Side-chain swaps in a minibinder against a GYD domain-containing protein

The starting design is a 63-residue minibinder that lays two helices across the strands of its target, a GYD domain-containing protein from Pseudomonadota.

Starting design: MRPLTEAERLQVIMRAVQRAMESLRRQFAEYGEEKLPEDVEALAVLERGYENLAAERRRALAQ

Target: MLVTINISKGWKTWSEMAKGLEPQMNEQGAKMIWAGTNPDETAVYALIEAKDPSFVKSFGERADIIEIREAAGADVASTTVLTQIDEYYMG

The two are predicted to dock like this:
């Protein structure tokens, strides 16, 4: 899935937070494949492979995860799935 | 199972980015011009990301 999130503290701060969450995401059967930002660093566009398509909702709704994401400048409420990629078509 | 080389790892990521761009372009064709600015910007960010990954992969193969 491709997800967008508005950010207020720039790409570096957000990406360092995302790297720190990687082990917990992997434990939930999700992997951030790639992420990028727009030129003014006000939004992130992340590609997430998830075993369970509801991953974004369940992981992102944990109170401890919301706190970490917001501290790094993520507007958690702005989190939006832009498109899906069909896994069986890819492989 | 052997670990992926850097170039192989980058190629896997590039393929995923390319499929995301294809999916967004398909959505644009289906919905017409009623796209949100974030959808248009997402495609631009993905295109730049793909080119950056391709450059990184070429560098990895040269070593």
């Amino acid at each position: 899935m491709l997800v967008t999130i508005n950010i207020s503290k720039g790409w570096k701060t957000w990406s360092e937070m995302a790297k720190g969450l990687e082990p917990q995401m992997n434990e939930q059967g999700a992997k951030m494949i790639w992420a990028g930002t727009n030129p003014d660093e006000t939004a992130v566009y992340a590609l997430i492979e998830a075993k369970d398509p509801s991953f974004v909702k369940s992981f992102g709704e944990r109170a401890d995860i919301i706190e970490i994401r917001e501290a790094a400048g993520a507007d958690v409420a702005s989190t939006t799935v832009l498109t899906q990629i069909d896994e069986y078509y890819m492989g | 199972m052997r670990p992926l080389t850097e170039a192989e790892r980058l190629q896997v990521i590039m393929r995923a980015v390319q499929r995301a761009m294809e999916s967004l372009r398909r959505q644009f064709a289906e919905y017409g011009e009623e796209k949100l600015p974030e959808d248009v910007e997402a495609l631009a960010v993905l295109e730049r990301g793909y080119e950056n990954l391709a450059a990184e992969r070429r560098r990895a193969l040269a070593q």

Every structure and outcome here is a computed prediction, not an assay measurement.

On binder helix 1, I13, A16, V17, A20 and L24 cover a largely nonpolar patch that includes target L2, I33, W34 and L47. Binder R19 rests on target I85, while binder S23 and Q27 hydrogen-bond to the target's L82 to Q84 stretch. On helix 2, binder E38 meets target L82, binder E41, A42 and V45 surround target Y45, and binder L46 and L53 touch target W34.

Each mutant is made from the best design so far and compared with it. Swaps are carried forward only where stated.

Q: What verdict would you give L46F for binding the target?

A: Very unfavourable; predicted binding falls sharply. Binder L46, on helix 2, fits against target L2 and W34. Phenylalanine is also nonpolar, but its rigid ring may be too bulky here. The mutant cannot be placed reliably on the target, so crowding is only an inference.

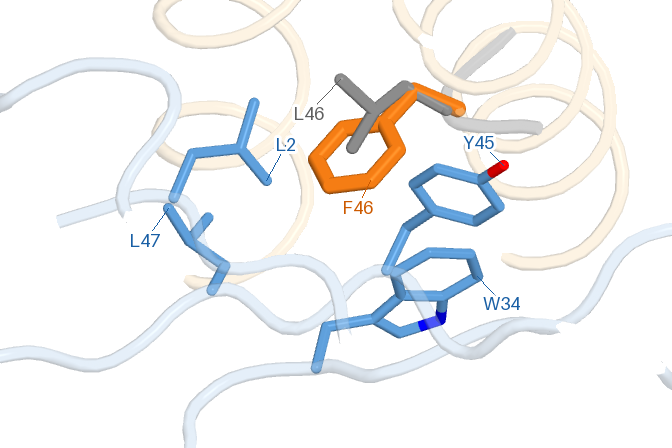
L46F, with the old side chain in gray, the new one in orange, and target L2, W34, Y45 and L47 in blue. Only one of the repeated predictions is pictured each time, with dashes for its possible hydrogen bonds; the discussion ignores those that don't recur across predictions.

Q: Is S23K/D39P an upgrade?

A: No, more of a sidegrade in predicted binding. Like the serine it replaces, binder K23 touches target T83 and hydrogen-bonds to the target Q84 backbone, but binder positions 23 and 27 both lose their hydrogen bonds to T83. On helix 2, proline gives up only the faint contact between binder D39 and target L82.

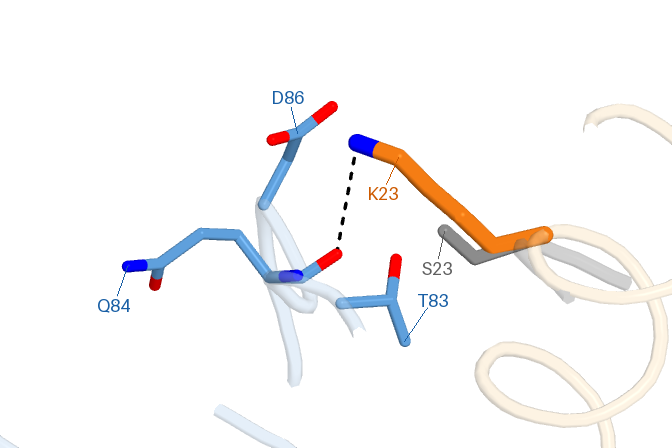
S23K beside target T83, Q84 and D86.

Q: Is binding impaired by R19M/L24K?

A: Yes, it is predicted to be severely impaired, and no dependable bound arrangement emerges. On helix 1, binder R19 normally leans on target I85, and binder L24 on target L2 and T83. Putting lysine's charge against a nonpolar leucine is a plausible cost, though the effects of the two swaps cannot be separated.

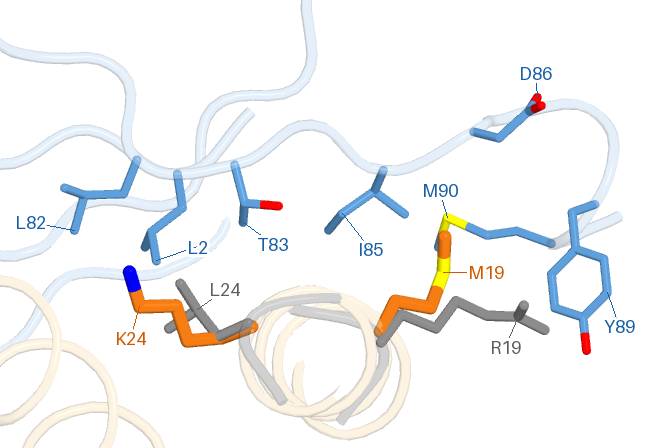
R19M/L24K laid onto the earlier design's pose, near target L2, T83 and I85.

Q: Does binding survive A42R intact?

A: No, modelled binding weakens greatly. The small methyl group of binder A42 sits directly against target Y45, and a long, charged arginine probably cannot fit where helix 2 comes so close. The mutant's position on the target is too uncertain to show new contacts.

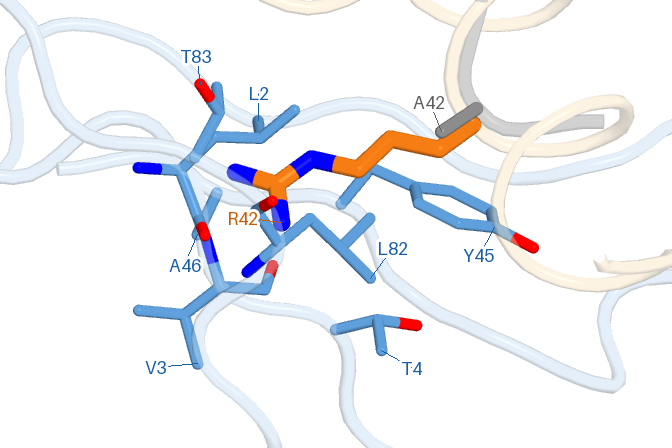
A42R laid onto the earlier design's pose, near target L2, T4, Y45 and L82.

Q: If E38K/E41V were made, would binding to the target suffer?

A: No, it would be expected to hold steady. Binder V41 still touches target Y45 but cannot make the glutamate's hydrogen bonds to target N38 and Y45. Binder K38 only brushes target T4, Y45, T80 and L82, and binder Q27 loses its hydrogen bond to target T83. A flat result could mean two harmless swaps or two that cancel.

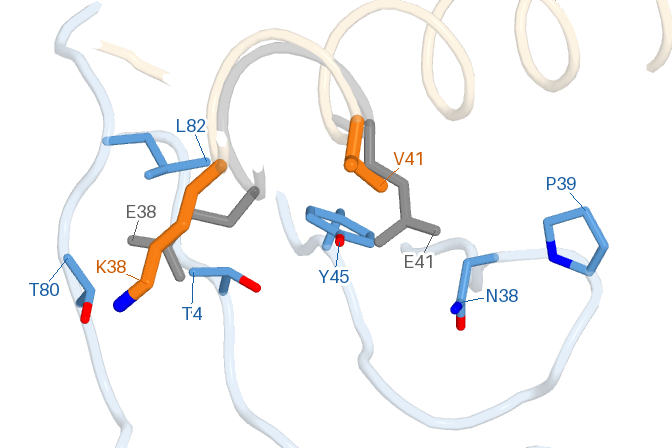
E38K/E41V with target T4, N38, Y45 and L82.

Q: What verdict would you give R19H/E41I for binding the target?

A: Strongly unfavourable; computed binding drops a long way. Isoleucine cannot reproduce the hydrogen bonds from binder E41 to target N38 and Y45, and histidine has less reach than binder R19 has toward target I85. With no trustworthy structure for this complex, either swap or both could be responsible.

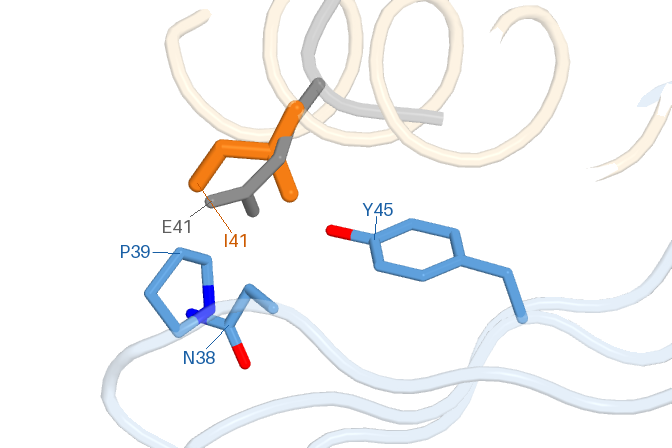
E41I beside target N38, P39 and Y45.

Q: Is E38K alone an upgrade?

A: Yes, a predicted upgrade, and it is carried forward. Where binder E38 simply rests on target L82, lysine hydrogen-bonds to N6 on a target strand, probably helped by its length and its donor amino group. Binder A16 also gains contact with target Y88. Since E38K/E41V is flat, E41V appears to cancel this benefit, which suggests that the hydrogen bonds of binder E41 are useful.

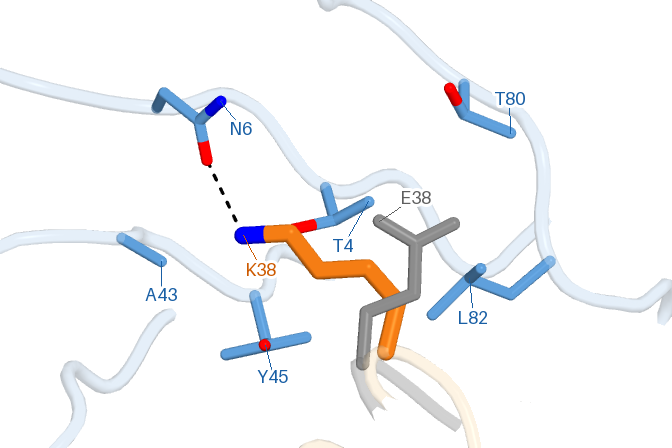
E38K among target T4, N6, Y45 and L82.

Q: Is binding impaired by R26G/V45M?

A: Yes, impaired in the prediction. Binder V45 nestles against target G36, T37, N38 and Y45. The longer methionine loses G36, and binder R48 leaves target P39, suggesting a poorer fit for helix 2. Glycine at binder position 26 gives up only a glancing contact with target D86, but its flexibility could also loosen helix 1.

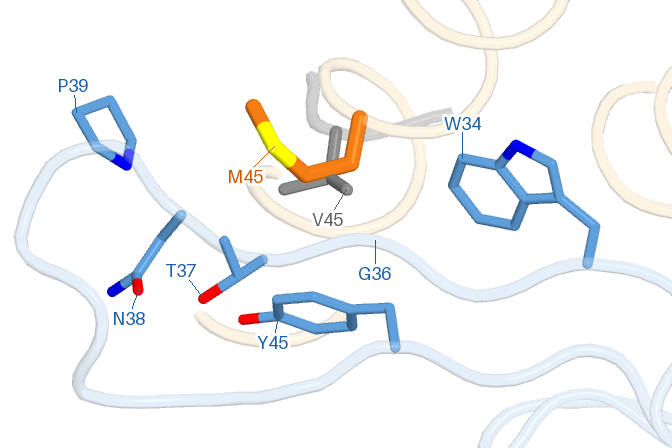
V45M with target G36, T37, N38 and Y45.

Q: Does binding survive A42I intact?

A: No, predicted binding weakens. Isoleucine keeps contact with target Y45 and adds target L82, but binder K38 loses its hydrogen bond to target N6. Binder A20 and E41 also stop packing against target L47 and Y45, respectively. Together with A42R, this suggests that bulk at position 42 disturbs the surrounding fit even without a charge.

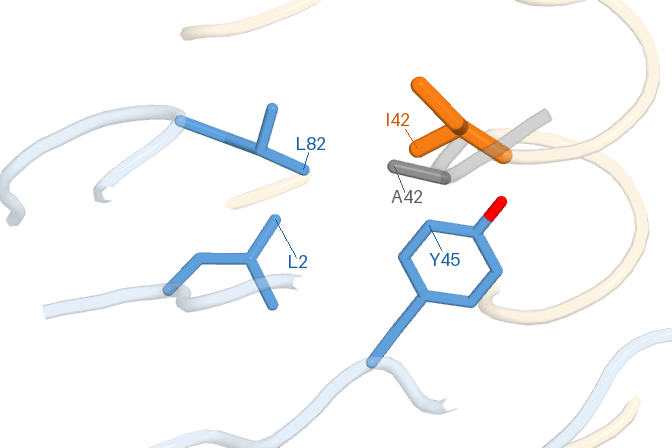
A42I near target L2, Y45 and L82.

Q: If R15W/G49N were made, would binding to the target suffer?

A: Yes, modelled binding would suffer. Binder R15 only grazes target Y88, whereas tryptophan lies along the target's tail from Y88 to G91. Binder N49 meets target W34 more fully than glycine does. However, binder V45, L46 and R48 lose target G36, L2 and P39, respectively, so the added contacts may come at the cost of seating helix 2.

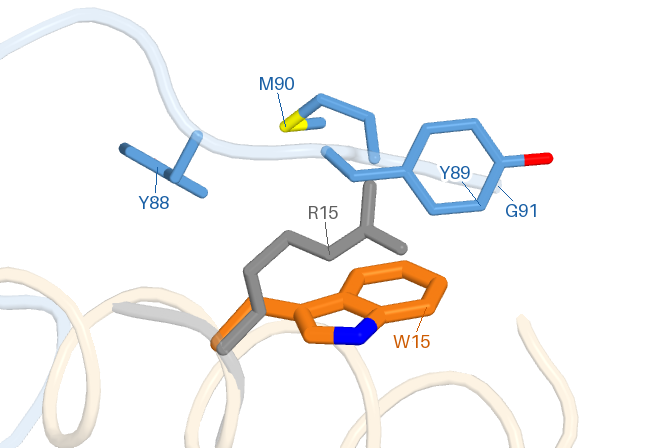
R15W alongside target Y88, Y89, M90 and G91.

Q: What verdict would you give A16S/Q27M for binding the target?

A: Neutral; predicted binding is flat. On helix 1, binder S16 keeps target I33 but not Y88, and methionine forfeits the hydrogen bonds from binder Q27 to target L82 and T83. Binder S23 and R48 lose their links to target Q84 and P39, while binder D39 settles onto target L82. The contacts do not readily explain why these losses cost so little.

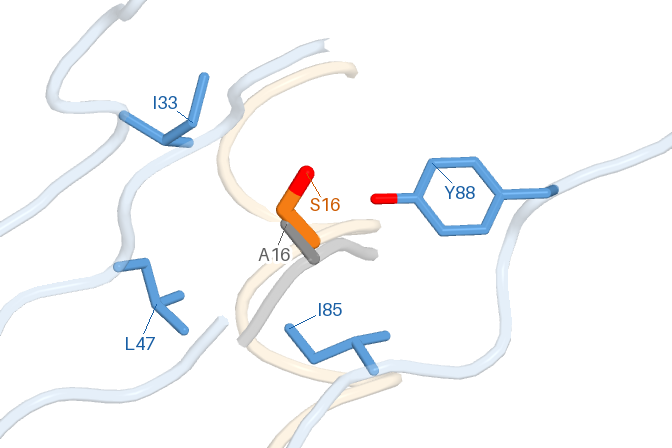
A16S with target I33, L47, I85 and Y88.

Q: Is V12Y an upgrade?

A: No, it is computed to be a sidegrade. On helix 1, binder V12 touches target M90, while tyrosine instead hydrogen-bonds to target E49. Binder A16 also loses target Y88. The new polar contact may roughly repay the packing lost at the target's tail.

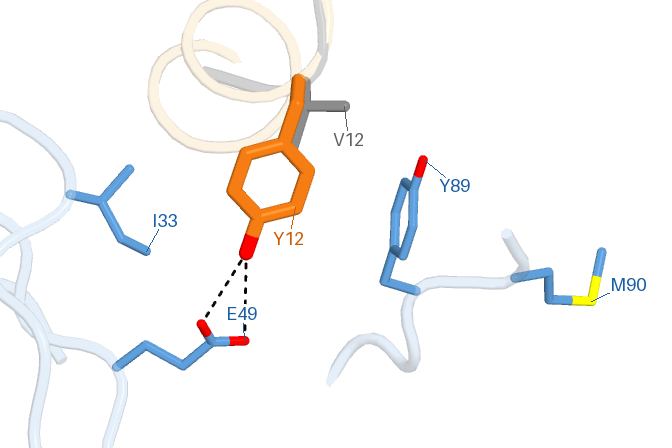
V12Y near target I33, E49, Y89 and M90.

Q: Is binding impaired by L46A?

A: No, predicted binding is preserved. Alanine loses target L2 and only skims target W34, but neighbouring binder V45 now reaches W34 and may compensate. Set beside L46F, this suggests that position 46 tolerates a gap much better than a large ring.

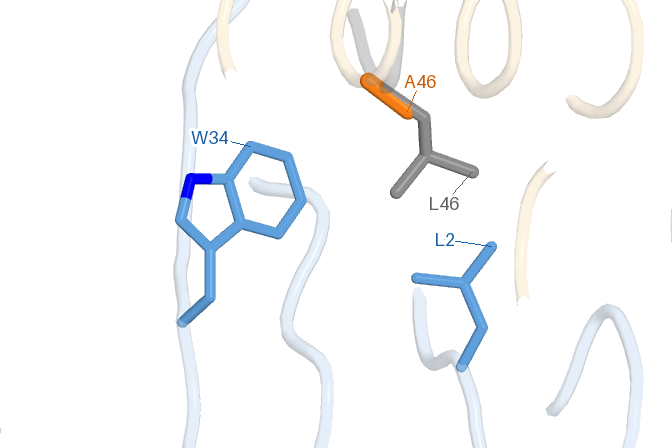
L46A beside target L2 and W34.

Q: Does binding survive D39Q intact?

A: Yes, and it is predicted to improve, so D39Q joins E38K in the best design so far. From helix 2, binder D39 hardly reaches target L82, whereas glutamine lies against it. A longer, uncharged side chain probably makes a better neighbour for leucine. The gain comes even though binder A16 loses target Y88 and binder S23 loses its hydrogen bond to the target Q84 backbone.

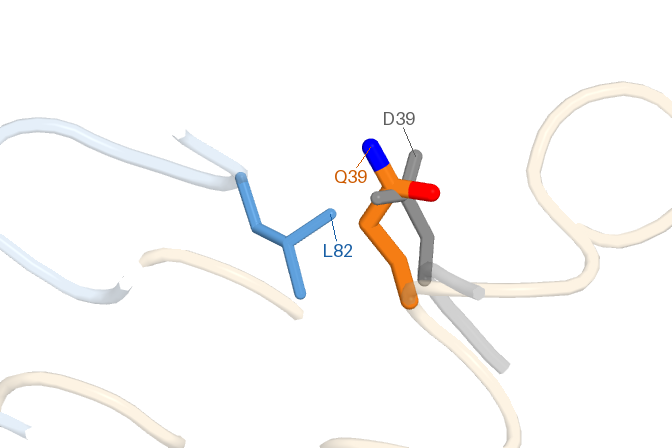
D39Q next to target L82.

Q: If A20K were made, would binding to the target suffer?

A: Yes, it would be expected to suffer. Both alanine and lysine touch target L47, but with lysine, binder I13 loses target I33 and binder S23 leaves target T83 to hydrogen-bond with target D86. A long, charged side chain over this nonpolar patch probably shifts helix 1.

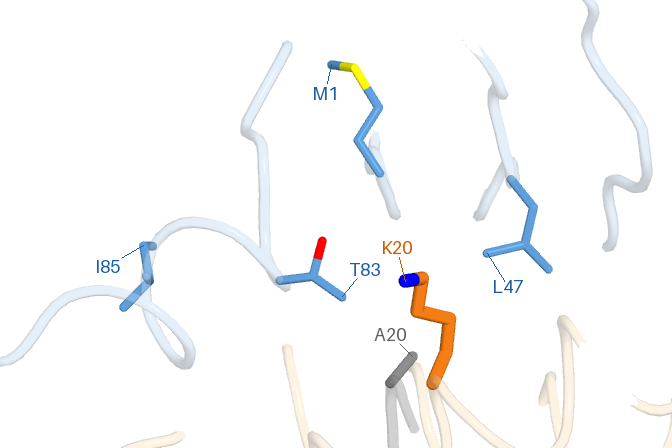
A20K among target M1, L47, T83 and I85.

Q: What verdict would you give R19K/K38W for binding the target?

A: Very unfavourable; modelled binding goes down steeply. In the best design so far, binder R19 forms a salt bridge with target E87, while binder K38 hydrogen-bonds to target N6 and touches target T4, Y45 and L82. Tryptophan retains only L82, and binder K19 rests on target I85 without the salt bridge. Binder Q39 and R48 lose their packing too, although binder S23 regains the target Q84 backbone. Both swaps may contribute.

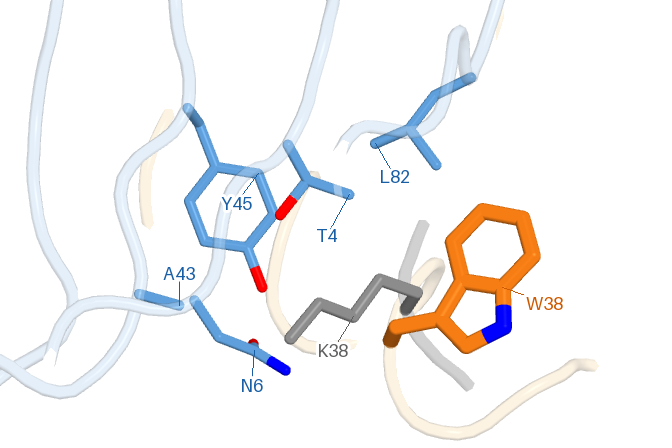
K38W with target T4, N6, Y45 and L82.

Q: Is A16E an upgrade?

A: No, more of a predicted sidegrade. Glutamate touches target I33 as alanine does, while binder S23 loses its hydrogen bond to target T83 and binder R48 leaves target P39. Position 16 may be open enough for the side chain's carbons to meet the target while the charge stays in water.

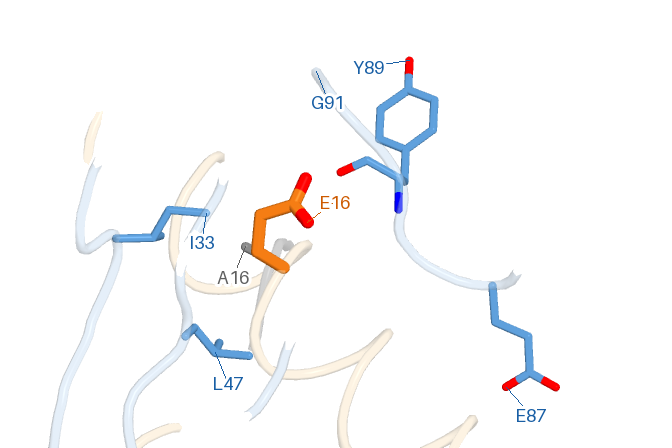
A16E near target I33, L47 and E87.

Q: Is binding impaired by M1S/A16V?

A: Not at all; predicted binding is enhanced, and both swaps are kept. Binder position 1, in a loop, makes no lasting target contact as either residue. Binder V16 touches target I33 as alanine does, and its larger nonpolar surface may fit more snugly. The contacts at these positions are unchanged, however, and neither swap is tested alone.

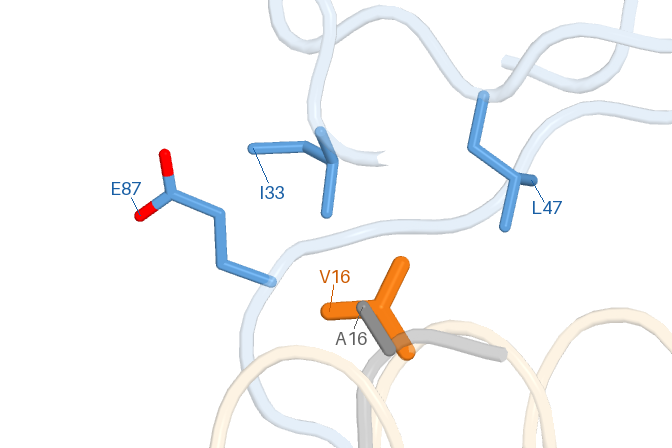
A16V beside target I33, L47 and E87.

The best design overall carries M1S/A16V/E38K/D39Q. It has a confidently modelled interface and is predicted to bind far better than the start.

Final design: SRPLTEAERLQVIMRVVQRAMESLRRQFAEYGEEKLPKQVEALAVLERGYENLAAERRRALAQ

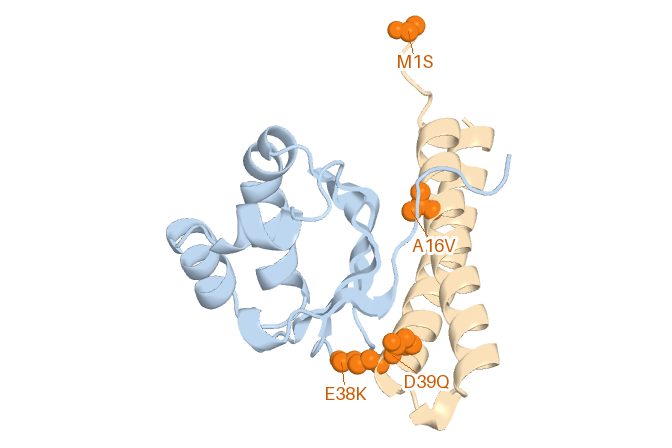
The whole final complex, with the target in pale blue, the binder in pale orange and the M1S/A16V/E38K/D39Q side chains as orange spheres.

Against this target, the predictions favour a nonpolar core with polar contacts around it. Binder I13, V16, V17, A20, L24, L46 and L53 cover target L2, I33, W34 and L47. Alanine is preferred at binder positions 20 and 42, facing target L47 and Y45, and compact V45 appears to suit the surface around target G36. Position 16 is more forgiving, and position 46 accepts leucine or alanine.

The clearest predicted gains come from lysine at binder position 38, reaching target N6, and glutamine at 39, lying on target L82. Binder E41 seems worth keeping for its hydrogen bonds to target N38 and Y45, whereas some hydrogen bonds from binder S23 and Q27 appear dispensable. Keeping binder R19 is prudent, since every mutant that replaces it fares far worse, though always alongside a second swap. The predictions disfavour lysine at 20, bulky residues at 42, phenylalanine at 46 and, less certainly, a charge at 24, along with larger side chains that gain a contact while unseating their neighbours.